# Reviewing nanobody replacements against an ester cyclase

The target is an ester cyclase from the PVC group of bacteria, possibly a single domain of the full protein. Its site combines helices and loops, with both charged and hydrophobic side chains.

Target sequence: MSEANKALVRRYYAEAMGDLSGIGQLVTNTFVDHHMPPDLPPGPEGVRRFFKDVLGGIFSGLKIEIEFMLAEGDKVDCHFVVTVKHIGDFGDIKARGNVIHLPAISTFRIENGKLAEAWEIYDKDSLLQQMRA

Starting nanobody: QVQLQESGGGLVQPGGSLRLSCAASGDTSLIIIYGWYRQSPGKQRELVATITNGRPRNHVYSVKGRFTISRENAKNAWYLQMNSLKPEDTGVYYCHAADLFGRSSWGQGTQVTVSS

Co-folded model of the target and the binder:
């Protein structure tokens, strides 16, 4: 159970780094990430739009390296580092091609063998400093 | 600390047009999502249209081809052009702005009434 839930999170991030064609097998149709833009639909379509349209409009070369995961009950906590290149405007911050390395933590709730809910936390100040460097 | 102000609402006959405007002030430097929501009588607030990273989208199928969201470059303003209005478009329209850091701001709403 814990190892299966961790494997599900690994596959989620593998899809995020790829074309997301398999994401419908990994998340529920009502999947919500509480820290994704509020205009995204739930489920696989929201995930696809987030990675392809939202992040893909600002960043390129998404690399996710999982450092470790903790699992308990229906939750998985995932510590990872995101590496991206800044290629599109982020509000008033113009892209200058900086490479960004950003540690992050996600928590997922698993329901019936799929990801149902997620939360994210990361160092906003570090992200802004790296984009402005 | 983003403040939003809607304008352009009002009473219009079916088939008419309105242009809603949203002006943003305060700390707007990190906004990446510009939106319009509406709340029709007896219904929940629903997302009508957004611009995310300069990309407009309609989120209510029945308004596709009739409503156009736009944003003026280098301005803290965005618009909802509403054409071919129908009675079912009646409601309070709210502008919305968001960033990736969980900051989200709402206007106070502007009434749109479509009736003969």
């Amino acid at each position: 159970m814990s190892e299966a839930n961790k494997a599900l999170v690994r596959r989620y991030y593998a899809e995020a780094m790829g074309d997301l064609s398999g994401i419908g097998q990994l998340v529920t149709n009502t999947f919500v990430d509480h820290h994704m833009p509020p205009d995204l639909p739930p489920g696989p379509e929201g995930v696809r739009r987030f990675f392809k349209d939202v992040l893909g409009g600002i960043f390129s070369g998404l690399k996710i390296e999982i450092e470790f995961m903790l699992a308990e009950g229906d939750k998985v906590d995932c510590h990872f580092v995101v590496t991206v290149k800044h290629i599109g405007d982020f509000g008033d911050i113009k892209a200058r091609g900086n490479v960004i390395h950003l540690p992050a933590i996600s928590t997922f709730r698993i329901e019936n063998g799929k990801l149902a809910e997620a939360w994210e936390i990361y160092d906003k100040d570090s992200l802004l400093q790296q984009m402005r460097a | 600390q983003v403040q939003l102000q809607e304008s352009g609402g009002g009473l219009v006959q079916p088939g008419g047009s309105l242009r809603l405007s949203c002006a943003a002030s305060g700390d707007t430097s990190l906004i990446i999502i510009y939106g319009w929501y509406r709340q029709s009588p007896g219904k929940q607030r629903e997302l009508v249209a957004t611009i995310t990273n300069g990309r407009p989208r309609n989120h209510v199928y029945s308004v596709k081809g009739r409503f156009t969201i736009s944003r003026e470059n280098a301005k803290n303003a965005w618009y909802l052009q509403m054409n071919s209005l129908k009675p079912e478009d009646t409601g309070v329209y709210y502008c919305h702005a968001a960033d990736l850091f969980g900051r989200s701001s709402w206007g106070q709403g502007t009434q749109v009434t479509v009736s003969s």

Numbering is sequential along each chain rather than by an antibody scheme. Every structure, gain, loss and neutral effect here is a computed estimate, not a measurement. Each candidate is built on and compared with the incumbent, the best design so far.

## T50R and R55Y

In the binder's CDR2, Thr50 hydrogen-bonds to target Asp39, and Arg55 forms a salt bridge with target Asp53. Replacing both is predicted to diminish binding greatly, and no reliable pose emerges. Arginine may be too long for position 50, and tyrosine gives up the salt bridge, but their effects cannot be separated.

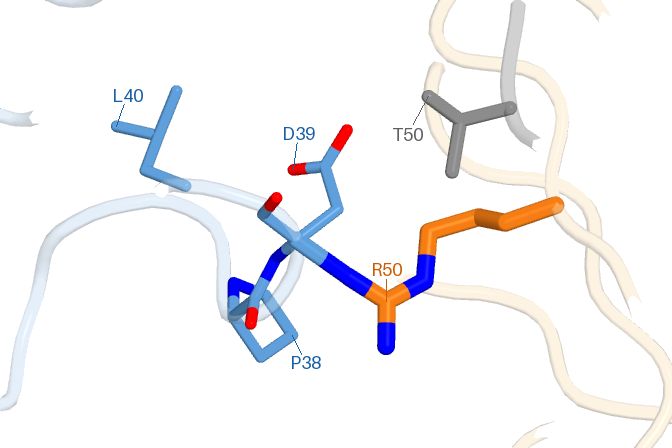
T50R near target Pro38, Asp39 and Leu40, with the old side chain gray, the new one orange and target residues blue. Only one of the repeated predictions is pictured each time, with dashes for its possible hydrogen bonds; only those that persist from model to model count as bonds in the text.

## L30F and I32T

The binder's CDR1 residues Leu30 and Ile32 both rest on target Phe90, and Leu30 also reaches target Ile93 and Leu128. The candidate ranks far worse, with no dependable placement. The rigid ring may fit poorly, or the smaller, polar threonine may cover Phe90 inadequately.

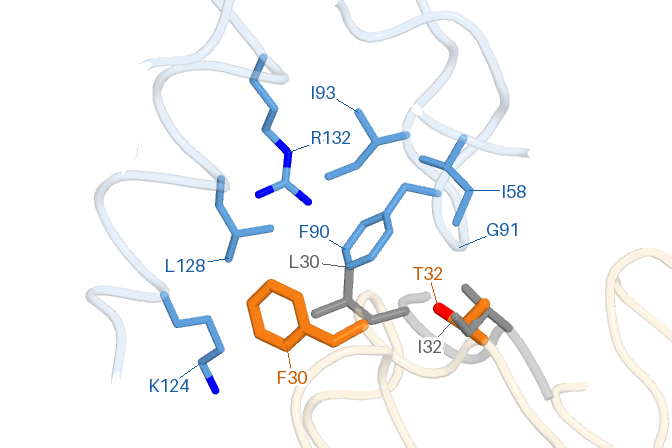
L30F and I32T near target Ile58, Phe90, Ile93 and Leu128.

## A98P

Ala98, in the binder's CDR3, lies against target Pro38. With proline there, computed binding goes down sharply and the pose is uncertain. Proline removes a backbone NH and restricts the chain, which could distort the base of CDR3.

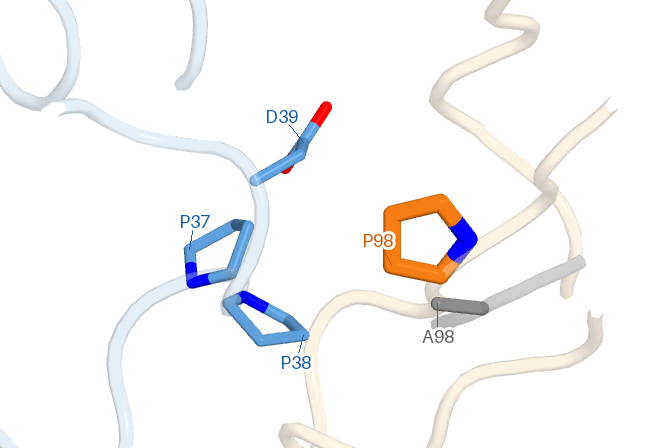
A98P beside target Pro37, Pro38 and Asp39.

## S29Y

The binder's CDR1 Ser29 touches target Asp92, and their backbones share a hydrogen bond. Tyrosine is predicted to be harmful and leaves the docking unresolved. A bulky ring may hinder this close approach of the backbones, though no contacts are available to confirm that.

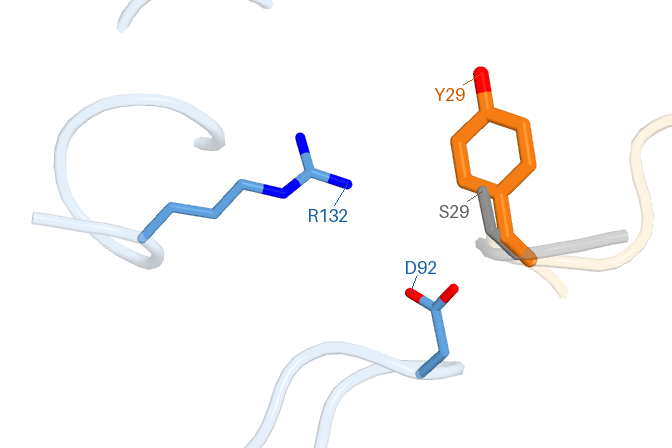
S29Y near target Asp92 and Arg132.

## P56S, N58W and A98S

The binder's CDR2 residues Pro56 and Asn58 have no persistent target contacts, while its Ala98 meets target Pro38. Predicted affinity rises with these replacements, and the candidate becomes the incumbent.

Ser56 hydrogen-bonds to target Arg49 and Asp53. Trp58 lies against target Pro41 and Arg49 and hydrogen-bonds to Glu45. As the pose shifts, binder Ser98 and framework Tyr37 take up hydrogen bonds to target Asp39, which binder Thr50 and Thr52 relinquish. Small hydroxyl side chains and a broad ring plausibly suit this surface, but no single replacement can take the credit.

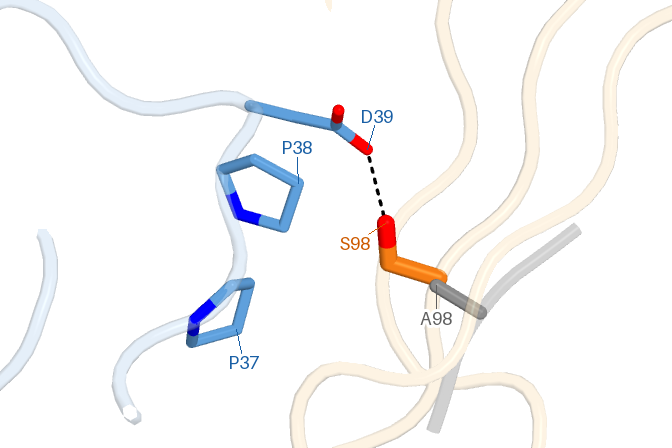
A98S beside target Pro37, Pro38 and Asp39.

## I32F and L100W

Binder Ile32 now contacts target Val54 and Phe90, and Leu100 in CDR3 also touches Phe90. The doubly aromatic candidate ranks worse.

Phe32 meets target Ile58 and Phe90. Trp100 reaches target Phe50, Val54, Leu55, Ile58, Phe59 and Phe90, and hydrogen-bonds to Tyr122. The richer contacts do not explain the loss, although fitting both rings may strain the loops.

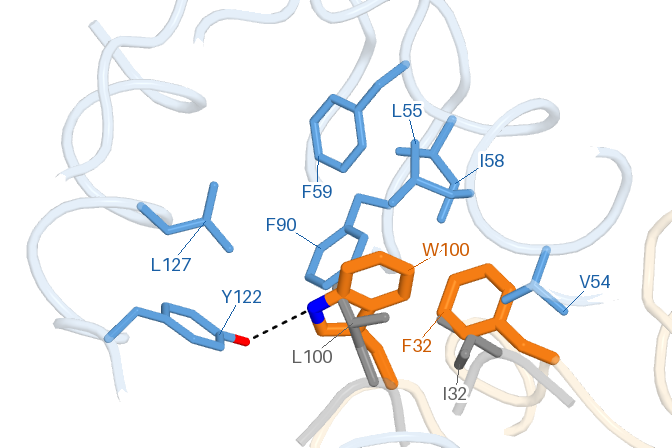
L100W and I32F among target Val54, Leu55, Ile58, Phe59, Phe90 and Tyr122.

## L100E

Binder Leu100, against target Phe90, is now replaced alone. Glutamate is predicted to diminish binding severely, and the model settles on no trustworthy pose. The likely cost is stripping water from a carboxylate in a largely hydrophobic pocket.

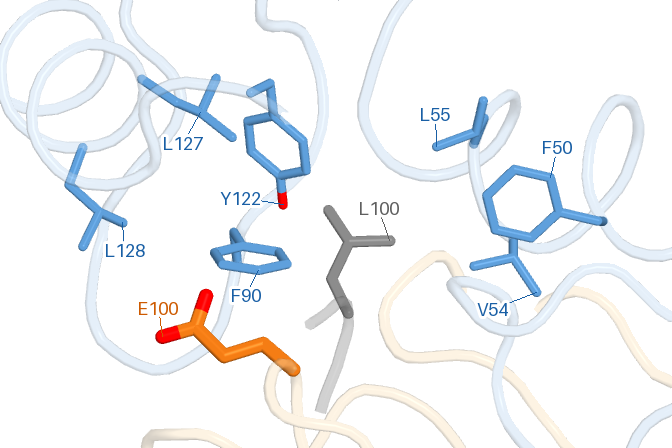
L100E near target Phe50, Val54, Leu55, Phe90 and Tyr122.

## T52E, S56D and W58R

In CDR2, binder Thr52 touches target Asp53 and Val54, Ser56 bonds to target Arg49 and Asp53, and Trp58 contacts target Pro41, Glu45 and Arg49. Charging all three positions makes computed binding drop steeply, with no credible pose. Because this surface carries both charges, the new acids may be repelled by Asp53 and the new arginine by Arg49.

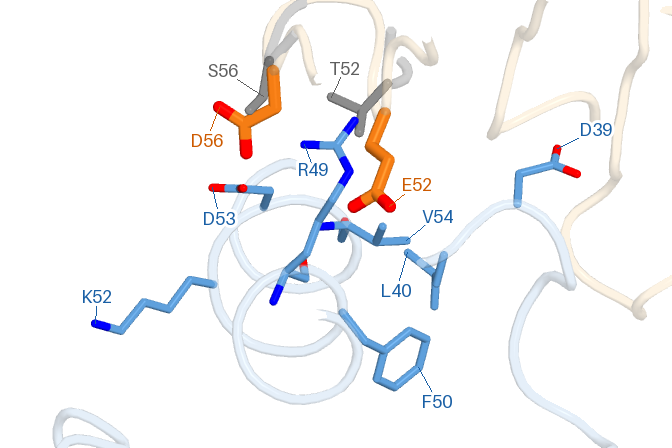
S56D and T52E laid onto the earlier design's pose, near target Arg49, Lys52, Asp53 and Val54.

## I33P, H96S and S98L

Binder Ile33 in CDR1 rests on target Pro37 and Asp39, while His96 and Ser98 in CDR3 hydrogen-bond to that aspartate. The candidate ranks much worse and cannot be placed reliably. Leucine cannot supply a side-chain hydrogen bond, serine may not reach as histidine does, and proline may bend CDR1. Any of these could contribute.

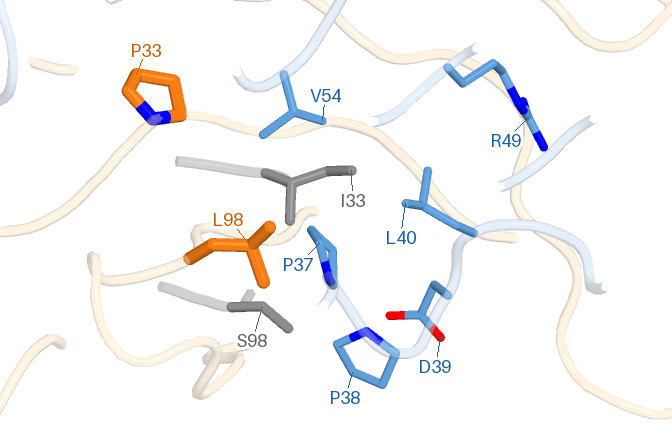
S98L and I33P near target Pro37, Pro38, Asp39 and Leu40.

## L30R and R57T

Binder Leu30 now only grazes target Phe90, Gly91 and Leu128, and Arg57 in CDR2 just brushes target Arg49. The pair is predicted to boost binding and is carried forward.

Arg30 lies on target Phe90 and forms a salt bridge with Asp92, despite the nearby positive charge of target Arg132. Thr57 hydrogen-bonds through its backbone to target Arg49. The gain may come from the salt bridge, from removing a like charge beside Arg49, or both.

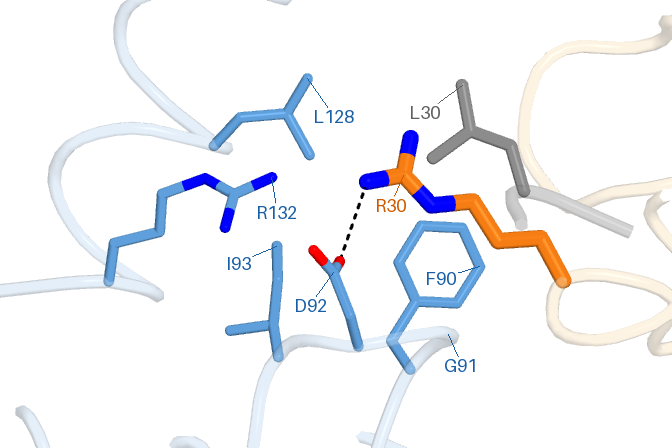
L30R near target Phe90, Gly91, Asp92 and Arg132.

## T52I

Binder Thr52 makes only glancing contact with target Arg49, Asp53 and Val54. With isoleucine, predicted affinity rises, giving a new incumbent.

Ile52 sits firmly against the same residues. Binder Asn53 also regains a hydrogen bond to the backbone of target Asp53, and binder Leu100 reaches target Ile58. Isoleucine keeps threonine's branching and adds nonpolar bulk, probably filling a gap beside Val54 and the hydrocarbon portions of its charged neighbors.

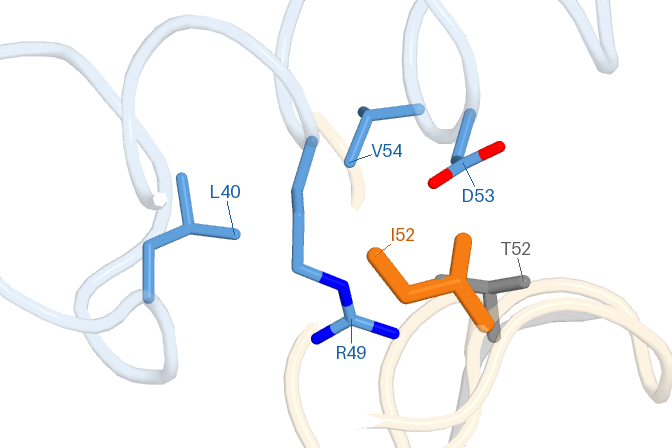
T52I near target Leu40, Arg49, Asp53 and Val54.

## I32L, T50I and F101Y

Binder Ile32 contacts target Phe90, and Thr50 touches target Asp39 while hydrogen-bonding to Arg49. Phe101 in CDR3 nestles among target Phe90, Lys124, Leu127 and Leu128. These conservative-looking replacements are predicted to be very harmful.

Leu32 keeps Phe90 and adds target Ile58, but Ile50 loses the hydrogen bond, and Tyr101 retains only Lys124 and Leu128. Removing a hydroxyl from polar surroundings and adding one to a hydrophobic patch are both plausible causes.

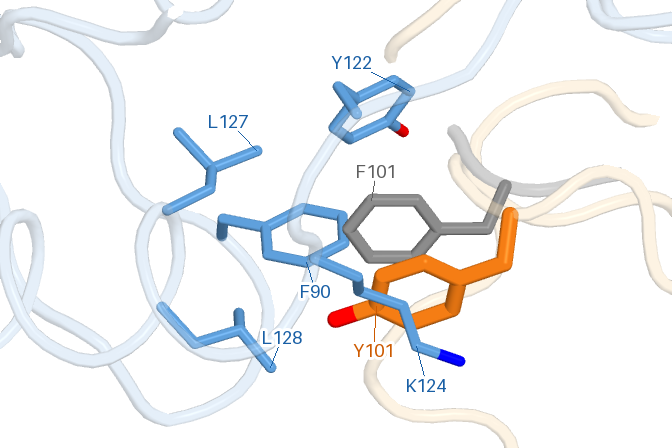
F101Y among target Phe90, Tyr122, Lys124, Leu127 and Leu128.

## Y34M and S104G

Binder Tyr34 in CDR1 has no lasting target contact, and Ser104 in CDR3 skims target Pro38. The candidate ranks better and takes over as incumbent.

Met34 scarcely reaches target Asp39, and Gly104 has no stable contact, so direct interactions do not account for the gain. The loops may settle differently: binder Thr50 now hydrogen-bonds to the backbone of target Asp39, and binder His96 rests on target Pro38, while some other packing is lost.

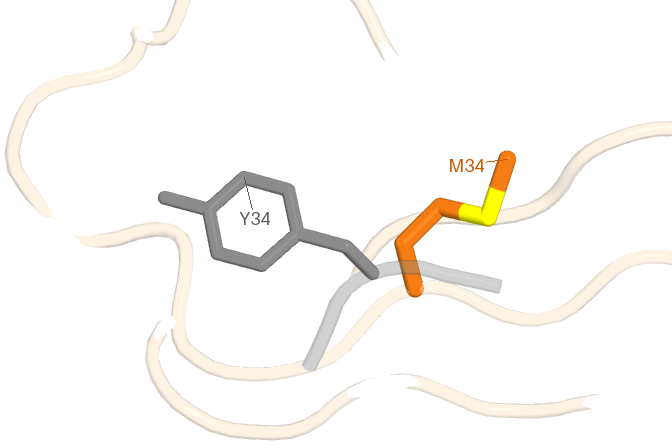
Y34M, with no target residue close enough to be drawn.

## G35L and T57F

Binder Gly35 in CDR1 lightly touches target Asp39, and the backbone of Thr57 bonds to target Arg49. Enlarging both sends computed binding far down.

Leu35 presses on Asp39, while Phe57 loses steady contact with the target. Binder Tyr37 and Thr50 also lose their hydrogen bonds to the backbone of target Pro38 and Asp39, respectively, suggesting that leucine may crowd this loop.

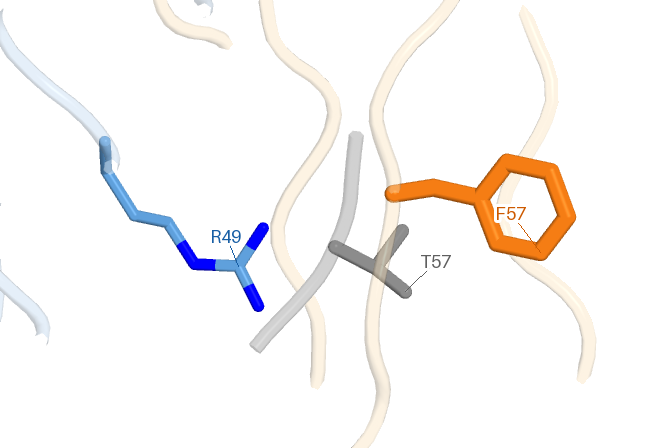
T57F near target Arg49.

## S29K, G35D and L100M

Binder Ser29 now pairs backbones with target Gly91, Gly35 borders target Asp39, and Leu100 contacts target Ile58, Phe59 and Phe90. Predicted affinity falls steeply, so the incumbent stays.

Lys29 preserves the backbone bond, and Met100 keeps leucine's partners and adds target Met131. Asp35, however, places a negative charge beside Asp39. Binder Tyr37 loses its bonds to target Pro38 and Asp39, and binder Arg30 loses its salt bridge. Repulsion and crowding at position 35 are the leading suspects, though untested alone.

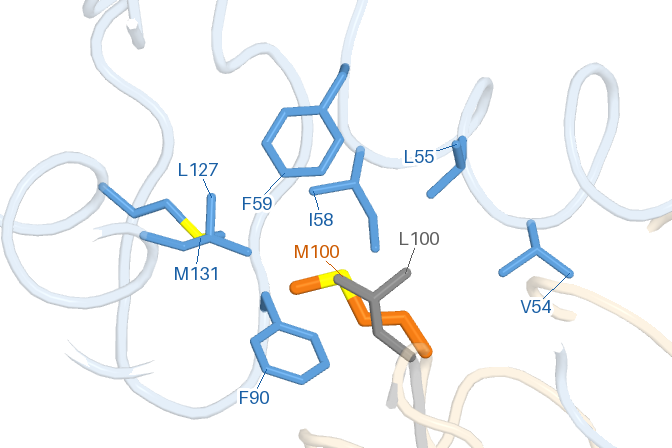
L100M among target Ile58, Phe59, Phe90 and Met131.

## What the predictions favor

The best design carries L30R, Y34M, T52I, P56S, R57T, N58W, A98S and S104G. It ranks far better than the start, and its interface is modelled with confidence.

Final nanobody: QVQLQESGGGLVQPGGSLRLSCAASGDTSRIIIMGWYRQSPGKQRELVATIINGRSTWHVYSVKGRFTISRENAKNAWYLQMNSLKPEDTGVYYCHASDLFGRGSWGQGTQVTVSS

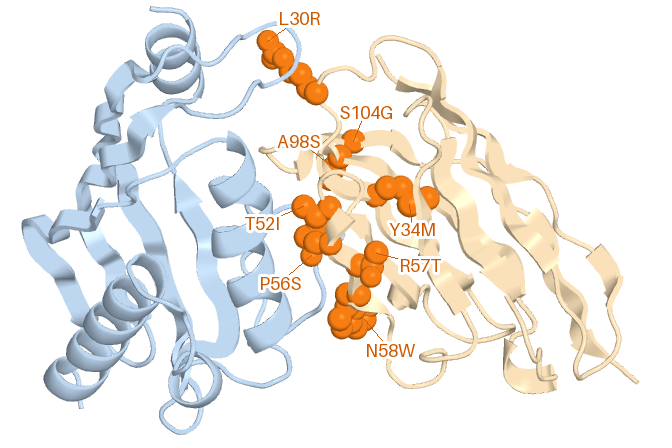
The final complex, with the target pale blue, the binder pale orange and side chains that differ from the start as orange spheres.

Around target Pro38 and Asp39, the predictions favor neutral hydrogen-bond donors: binder Tyr37, Thr50, His96 and Ser98, with glycine leaving room at position 35. Along target Arg49, Asp53 and Val54, they favor nonpolar Ile52, polar Asn53, Ser56 and Thr57, and a broad Trp58 ring reaching target Pro41.

The hydrophobic patch of target Ile58, Phe59, Phe90, Leu127 and Leu128 appears best served by binder Ile32, Leu100 and Phe101. At its edge, binder Ser29 pairs backbones with target Gly91, and Arg30 complements target Asp92.

The clearest things to avoid, each predicted to be harmful alone, are glutamate at binder position 100, proline at 98 and tyrosine at 29. Combined replacements also caution against bulk or negative charge at 35, added charges in CDR2, and assuming that larger aromatics with more contacts will improve predicted affinity.